Side-chain swaps in a minibinder for a Flavobacteriales acyl-CoA thioester hydrolase

The target is an acyl-CoA thioester hydrolase from Flavobacteriales, or possibly one domain of it: MGLLLELKIKKTIMTLEEKILKAETRIFKAVFPSTTNHYDTLFGGTALYHMDEVAFIAATRFSRQKMVTVSSDKIDFKKPIPAGTIIELVGSVTHVGNTSLKVKVEIFIEQMYSDNREKAITGEFTFVAIDDDKQPVSIIKD

The starting design is a 63-residue minibinder: DMRADVRLFLSHRFRRSLVKTEAEYQRQYDNMVDLLTKFYGPEKRPELEEIVQEFLDEKKAAQ

Modelled complex:
């Protein structure tokens, strides 16, 4: 009797893993050549801007709470991003704390005319959920 | 233009951050310079430090 009720509750409750997966965010962008140098790579400020955006969206889609960025760390810069490619940014929630969460952002380079796909950059973004008085609040996990 | 790209990033990051105290401003400075240096290279660090410091000084003065 109790086991059947427990199974029904689990069937109707989204698991933490399902919530994390549903919050995953993907953005695709074309990297156009600069007007001054066709050897240019994607400018760092632009790449960071896109990473911040993807991370913020993933954090918000997970929590549906007001989120502020506390830090960005663990940057692993494997290769530059050349103009004339497609980039895919993937934001994934990797840790859910009491008032904070972490989002990993990966940037993949994809060639325009082949299916080749390579990881270029990774980073970790830490967010804190806040209330209307801008004080930390518990992250909603259910 | 590096300066414009950097200021665009700083603006969006700062808007989504909560920075009130001097210690918090210093942490933002350190994090922003370190991140930008990884993307632009160590030879650009002096210029990046200048850009970030100017940006944060502007924000602090506006509080």
């Amino acid at each position: 009797m109790g086991l059947l009720l427990e199974l029904k509750i689990k069937k109707t409750i989204m698991t933490l893993e399902e919530k994390i997966l549903k919050a995953e965010t993907r953005i695709f962008k074309a990297v156009f050549p600069s007007t001054t140098n066709h050897y240019d790579t994607l400018f760092g400020g632009t790449a960071l801007y896109h990473m911040d955006e993807v991370a913020f969206i993933a954090a918000t889609r997970f929590s549906r709470q007001k989120m502020v960025t506390v830090s960005s760390d663990k940057i692993d810069f494997k290769k530059p991003i050349p103009a004339g490619t497609i980039i895919e940014l993937v934001g994934s929630v990797t840790h859910v704390g009491n008032t904070s969460l972490k989002v990993k952002v990966e940037i993949f380079i994809e060639q325009m005319y082949s299916d080749n796909r390579e990881k270029a950059i990774t980073g970790e973004f830490t967010f804190v959920a806040i209330d209307d008085d801008k004080q930390p609040v518990s992250i909603i996990k259910d | 233009d590096m300066r414009a790209d950097v200021r665009l990033f700083l603006s969006h990051r700062f808007r989504r951050s909560l920075v009130k105290t001097e210690a918090e401003y210093q942490r933002q400075y350190d994090n922003m310079v370190d991140l930008l240096t990884k993307f632009y290279g160590p030879e650009k660090r002096p210029e990046l430090e200048e850009i970030v410091q100017e940006f944060l000084d502007e924000k602090k003065a506006a509080q």

The site spans a target helix, from Gly44 to Phe56, and a neighboring strand that carries Thr69, Ser71 and Ser72. The binder's first helix sets Asp5, Phe9, His12, Arg13 and Arg16 along the target helix, with Arg13 forming a salt bridge to target Asp52. Its second helix brings Asn31 to the strand and places Leu35 and Phe39 against target Leu48 and Ile75.

All the structures and binding effects described here come from computational prediction, and none from a laboratory experiment. Each variant makes one swap in the best design so far, called the reference, and is compared with it.

The first variant, p.His12Gly, shows a decline in predicted affinity from the starting design. Binder His12 rests against target Tyr49, and with glycine the binder can no longer be placed reliably. Glycine removes the ring contact and tends to loosen helices, and either effect could contribute.

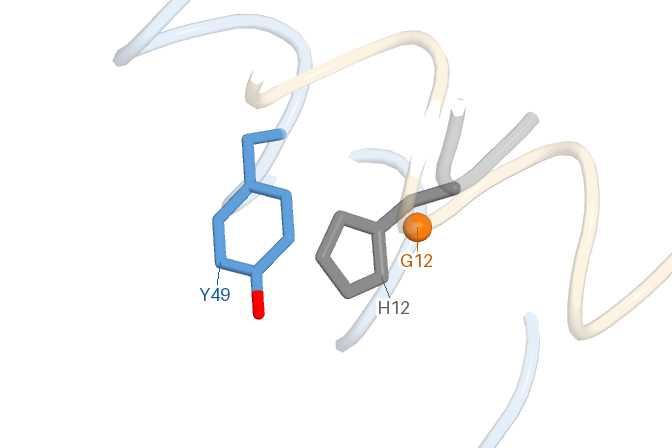
The p.His12Gly swap beside target Tyr49, with the old side chain in gray, the new one in orange and target residues in blue. These views use one predicted model apiece and draw its polar contacts as dashes; a bond that most other predictions lack is treated as absent in the text.

The swap p.Arg16Met renders the binder more potent at binding in the prediction. Binder Arg16 lies against target Phe56 and makes a backbone-to-backbone hydrogen bond with target Thr69. Methionine keeps both and adds contact with target Asp52. A flexible, uncharged chain may settle more easily beside the Phe56 ring, while the backbone bond needs no particular side chain. This variant becomes the reference.

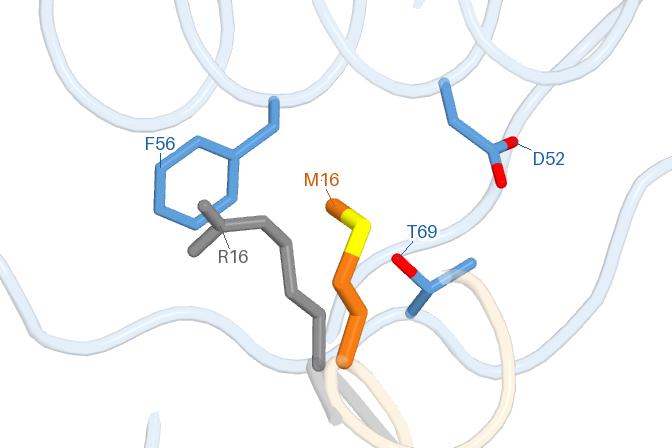
The p.Arg16Met swap with target Asp52, Phe56 and Thr69.

With p.Phe9Leu, modelled binding comes out far weaker than for the reference. Binder Phe9 covers target Gly45 and Leu48, whereas the leucine variant has no dependable bound structure. A glycine leaves an open patch on a helix, and a broad ring probably covers it better than a shorter, branched chain. Phe9 stays.

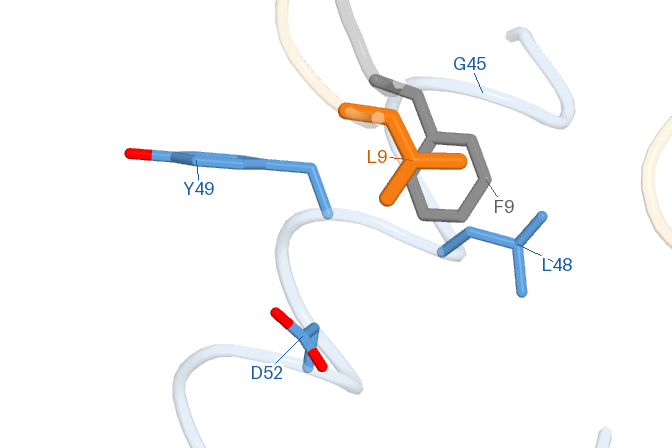
The p.Phe9Leu swap with target Gly45, Leu48, Tyr49 and Asp52.

The p.Phe9Tyr change is predicted to hurt binding. Tyrosine keeps the contacts with target Gly45 and Leu48, reaches Tyr49 and forms a hydrogen bond to Asp52. However, binder Arg13 loses its salt bridge to that same aspartate. The new bond may come at the price of a more valuable one, and the swap is dropped.

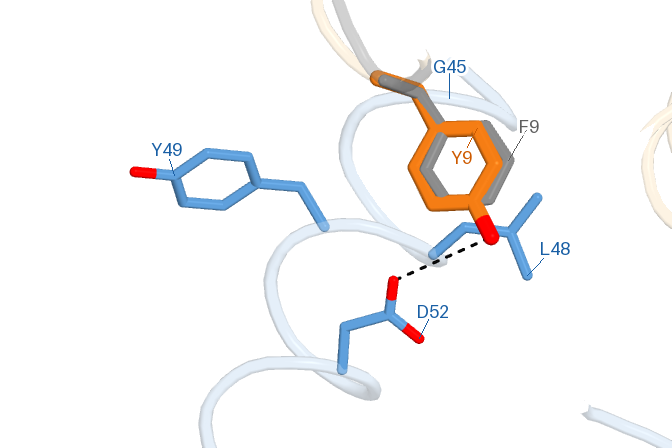
The p.Phe9Tyr swap with target Gly45, Leu48, Tyr49 and Asp52.

Computed binding under p.Asn31Tyr is severely impaired. In the reference, binder Asn31 touches target Ser71 and hydrogen-bonds to the backbone of Ser72. The tyrosine variant gives no trustworthy arrangement to inspect, but a bulky ring is plausibly a poor substitute for a small amide so close to the strand. Asn31 is retained.

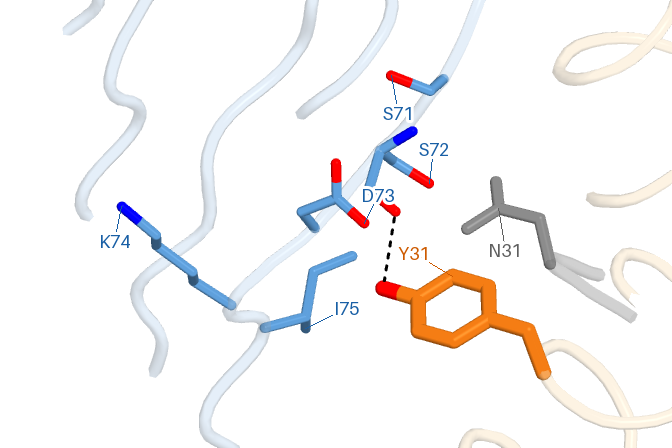
The p.Asn31Tyr swap with the target stretch from Ser71 to Ile75.

Introducing p.Phe39Tyr greatly decreases the binder's predicted affinity. Binder Phe39 sits in a nonpolar pocket formed by target Gly44, Ala47, Leu48, Ile75, Phe77 and Ile121. With tyrosine, the binder's placement becomes uncertain. The pocket may offer the added hydroxyl neither room nor a hydrogen-bond partner, and the reference stands.

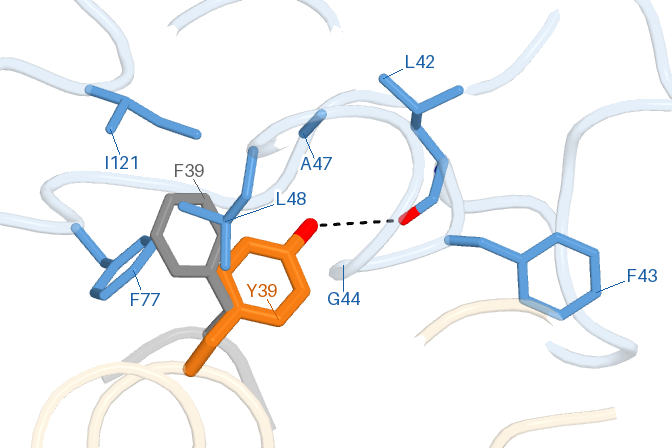
The p.Phe39Tyr swap among target residues including Gly44, Ala47, Leu48, Phe77 and Ile121.

The swap p.Arg13Tyr is expected to render the binder far less potent at binding. Besides its salt bridge with target Asp52, binder Arg13 contacts target Thr69 and hydrogen-bonds to Ser72, linking the helix and strand of the site. No convincing complex emerges with tyrosine, which presumably lacks the charge and flexibility for that job. Arg13 stays.

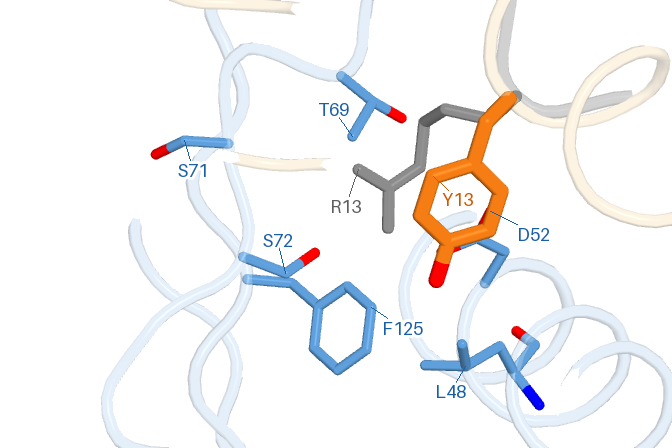
The p.Arg13Tyr variant laid onto the earlier design's pose, with target residues including Asp52, Thr69 and Ser72.

With p.Phe9Trp, predicted binding comes out far stronger than for the reference. Tryptophan covers target Gly45 and Leu48 as phenylalanine does, and adds contact with Tyr49 and a hydrogen bond to Asp52. Tyrosine makes those same additions, but this time the salt bridge from binder Arg13 survives. The likely explanation is that the indole offers a wide surface and presents its NH where Asp52 can accept both partners. Trp9 joins Met16 in the reference.

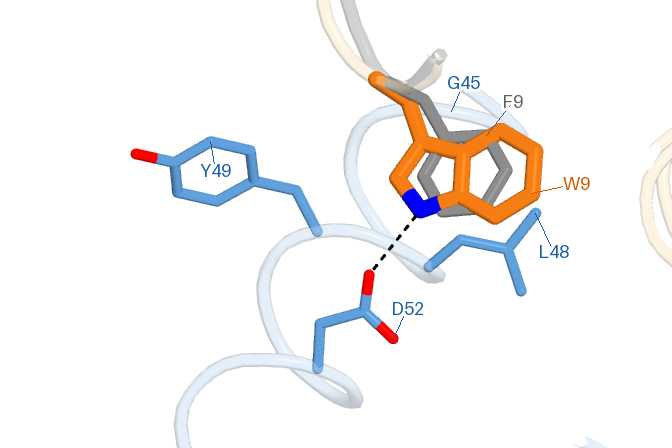
The p.Phe9Trp swap with target Gly45, Leu48, Tyr49 and Asp52.

For p.His12Lys, the affinity prediction is a decline from the reference. Binder His12 now lies against target Tyr49 and Asp52. Lysine keeps the Tyr49 contact, hydrogen-bonds to that residue's backbone and touches Glu53 in place of Asp52. Binder Tyr40 also gains hydrogen bonds to the backbone of target Gly44 and Gly45. These contacts do not readily explain the decline, though the glycine and lysine results together suggest that the histidine ring matters. His12 is kept.

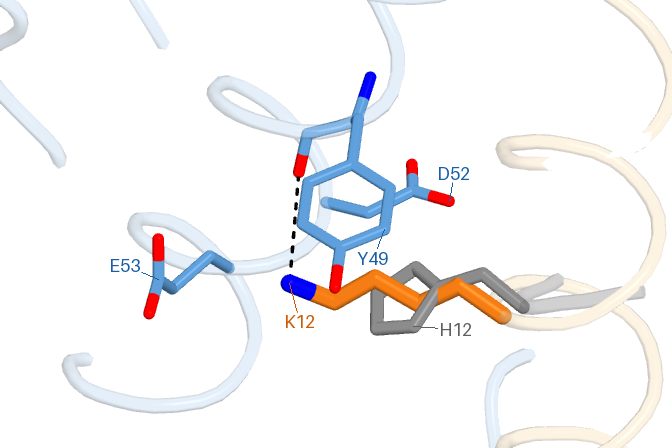
The p.His12Lys swap with target Tyr49, Asp52 and Glu53.

The p.Leu35Lys change badly hurts modelled binding. Binder Leu35 nestles among target Leu48, Ser72 and Ile75, and the lysine variant cannot be positioned with any certainty. Burying a charge between those hydrophobic side chains would probably be costly. The reference keeps its leucine.

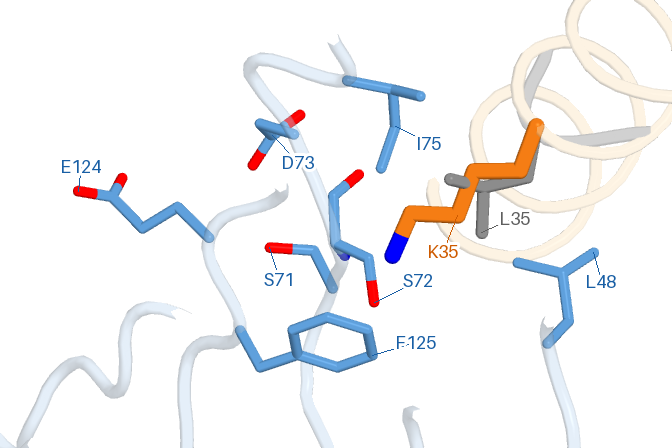
The p.Leu35Lys variant laid onto the earlier design's pose, with target residues including Leu48, Ser72 and Ile75.

Binding under p.Arg13His is predicted to be heavily impaired. Histidine touches target Asp52 and hydrogen-bonds to it, but lacks arginine's salt bridge and its reach to Thr69 and Ser72. Other links to the strand go too: binder Ser17 loses its hydrogen bond to the Thr69 backbone, binder Asn31 its contact with Ser71, and binder Leu35 its contact with Ser72.

In exchange, binder Leu8 meets target Tyr49 and binder Lys38 bonds to the backbone of target Ile75, which is evidently too little. As with tyrosine, the result suggests that this position needs a long, positive side chain, and Arg13 remains.

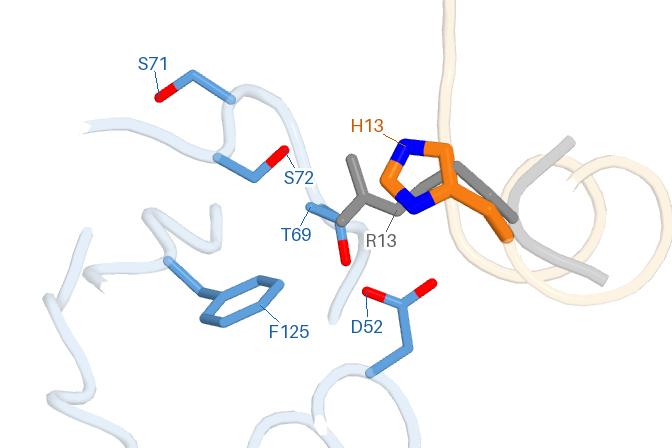
The p.Arg13His swap with target Asp52, Thr69, Ser71, Ser72 and Phe125.

Introducing p.Phe39Leu sharply decreases computed affinity. In the current reference, binder Phe39 contacts target Gly44, Ala47, Leu48, Phe77 and Ile121, of which leucine keeps only Gly44 and Phe77. Binder Tyr40 again gains hydrogen bonds to the backbone of target Gly44 and Gly45, without rescuing the variant. Leucine is suitably nonpolar but appears too small to fill the pocket. Phe39 stays.

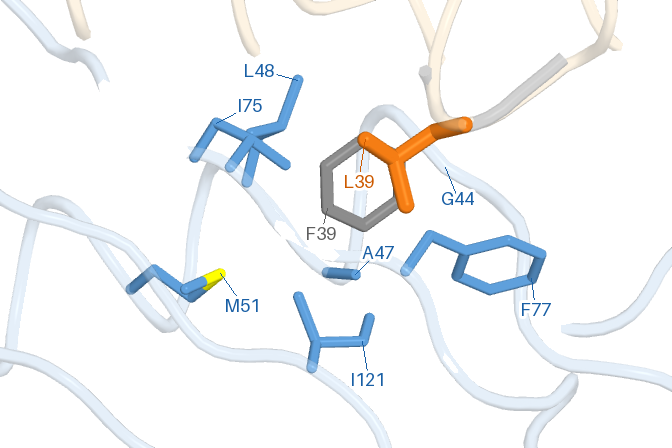
The p.Phe39Leu swap among target residues including Gly44, Ala47, Leu48, Phe77 and Ile121.

The swap p.Leu8Arg renders the design a more potent binder in the prediction. Binder Leu8 has no consistent contact with the target, and arginine only grazes target Thr46. Elsewhere, binder Phe39 regains contact with target Ile75. A charged residue may suit this edge position better than a greasy one, but the contacts leave the cause unclear. Arg8 is carried forward with Trp9 and Met16.

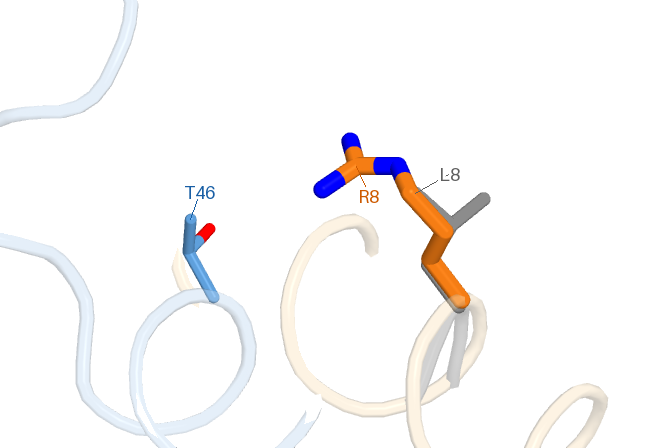
The p.Leu8Arg swap beside target Thr46.

With p.Lys38Ala, modelled binding comes out about equal to the reference. Both lysine and alanine lean on target Ile75, which suggests that the charged end of binder Lys38 contributes little. With no gain from the swap, the lysine is kept.

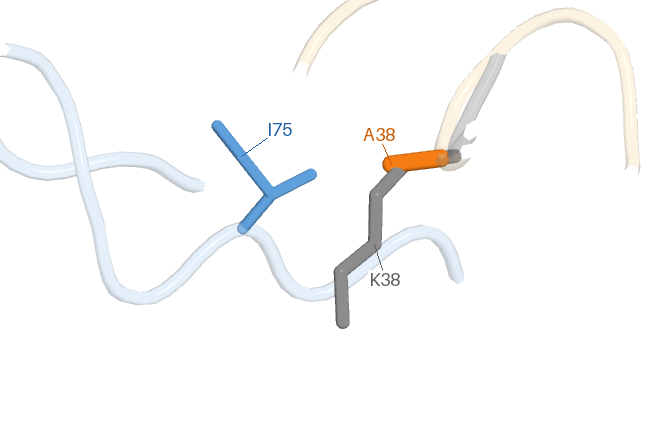
The p.Lys38Ala swap beside target Ile75.

The p.Asp5Trp change is expected to hurt binding greatly. Binder Asp5 sits against target Phe43 and Gly45, and hydrogen-bonds to the backbone of Gly45 and Thr46 as well as the Thr46 side chain. This is the start of the target helix, where free backbone NH groups suit a small, negative partner. Tryptophan probably cannot cap the helix in this way, and its variant has no well-defined binding mode. Asp5 remains.

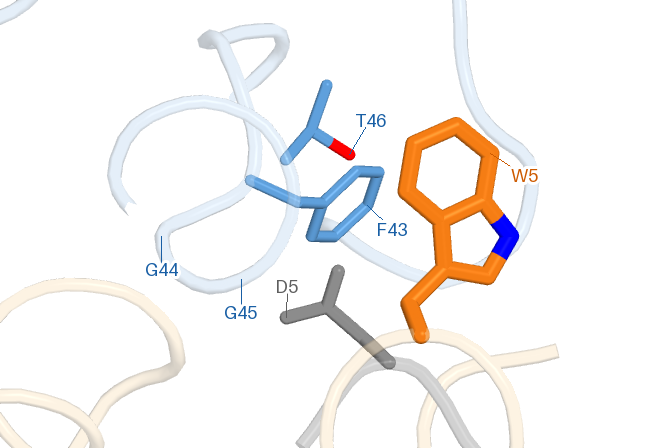
The p.Asp5Trp swap with target Phe43, Gly44, Gly45 and Thr46.

Predicted binding under p.Tyr40Trp is strongly impaired. Binder Tyr40 rests on target Gly44, while tryptophan contacts Phe43 instead. Binder Phe39 loses touch with target Ile75, and binder Lys20 comes close to the like charge of target Lys134. The larger ring may nudge the whole binder out of position. The swap is set aside.

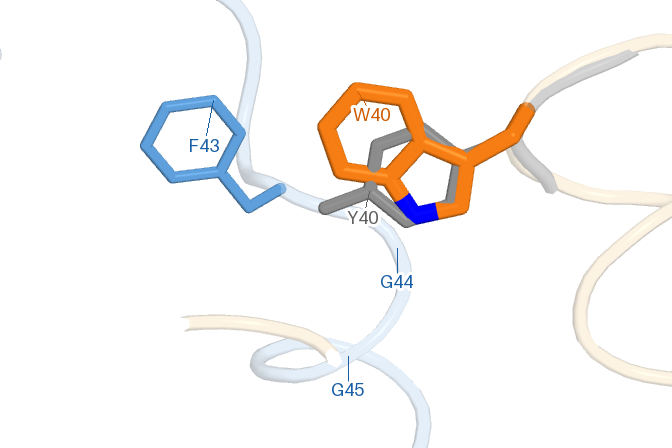
The p.Tyr40Trp swap with target Phe43, Gly44 and Gly45.

Introducing p.Asp1Lys leaves computed affinity essentially unchanged. Either residue merely brushes target Phe43 from the tip of the binder, so charge seems to matter little here. The reference keeps Asp1.

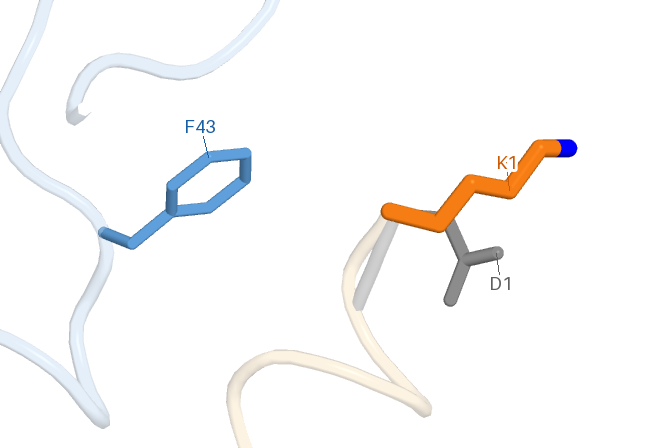
The p.Asp1Lys swap beside target Phe43.

The best design overall combines p.Leu8Arg, p.Phe9Trp and p.Arg16Met. It is predicted to bind far better than the starting design, and its interface is modelled with confidence.

Its sequence is: DMRADVRRWLSHRFRMSLVKTEAEYQRQYDNMVDLLTKFYGPEKRPELEEIVQEFLDEKKAAQ

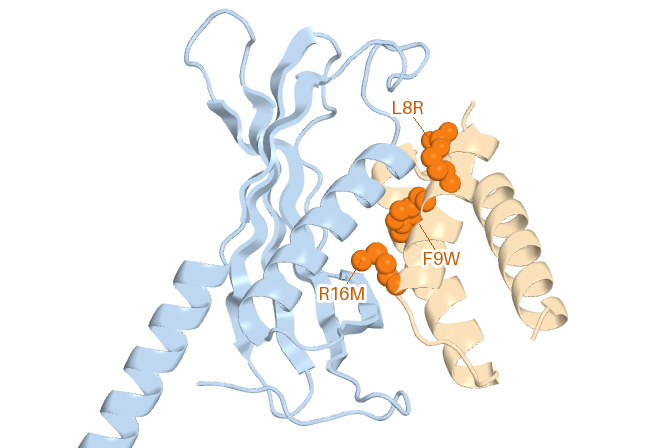
The whole final complex, with the target in pale blue, the binder in pale orange and the side chains that differ from the start as orange spheres.

On the binder's first helix, the predictions favor a small acidic residue at position 5 to cap the target helix, histidine at 12 against target Tyr49, and arginine at 13 to tie target Asp52 to the strand. Position 9 does best with tryptophan, which covers target Gly45 and Leu48 and bonds to Asp52 while leaving the salt bridge intact. Methionine is preferred to arginine at 16, beside target Phe56, and arginine to leucine at the peripheral position 8.

On the second helix, they favor a small polar residue at 31 for the strand backbone, a nonpolar one at 35, phenylalanine in the pocket at 39, and tyrosine over tryptophan at 40. Binder positions 1 and 38 tolerate the swaps tried. The predictions argue against putting a charge or hydroxyl into the hydrophobic patch, shrinking the rings at 9 and 39, adding bulk at 5, 31 or 40, and gaining a hydrogen bond at the expense of the salt bridge between binder Arg13 and target Asp52.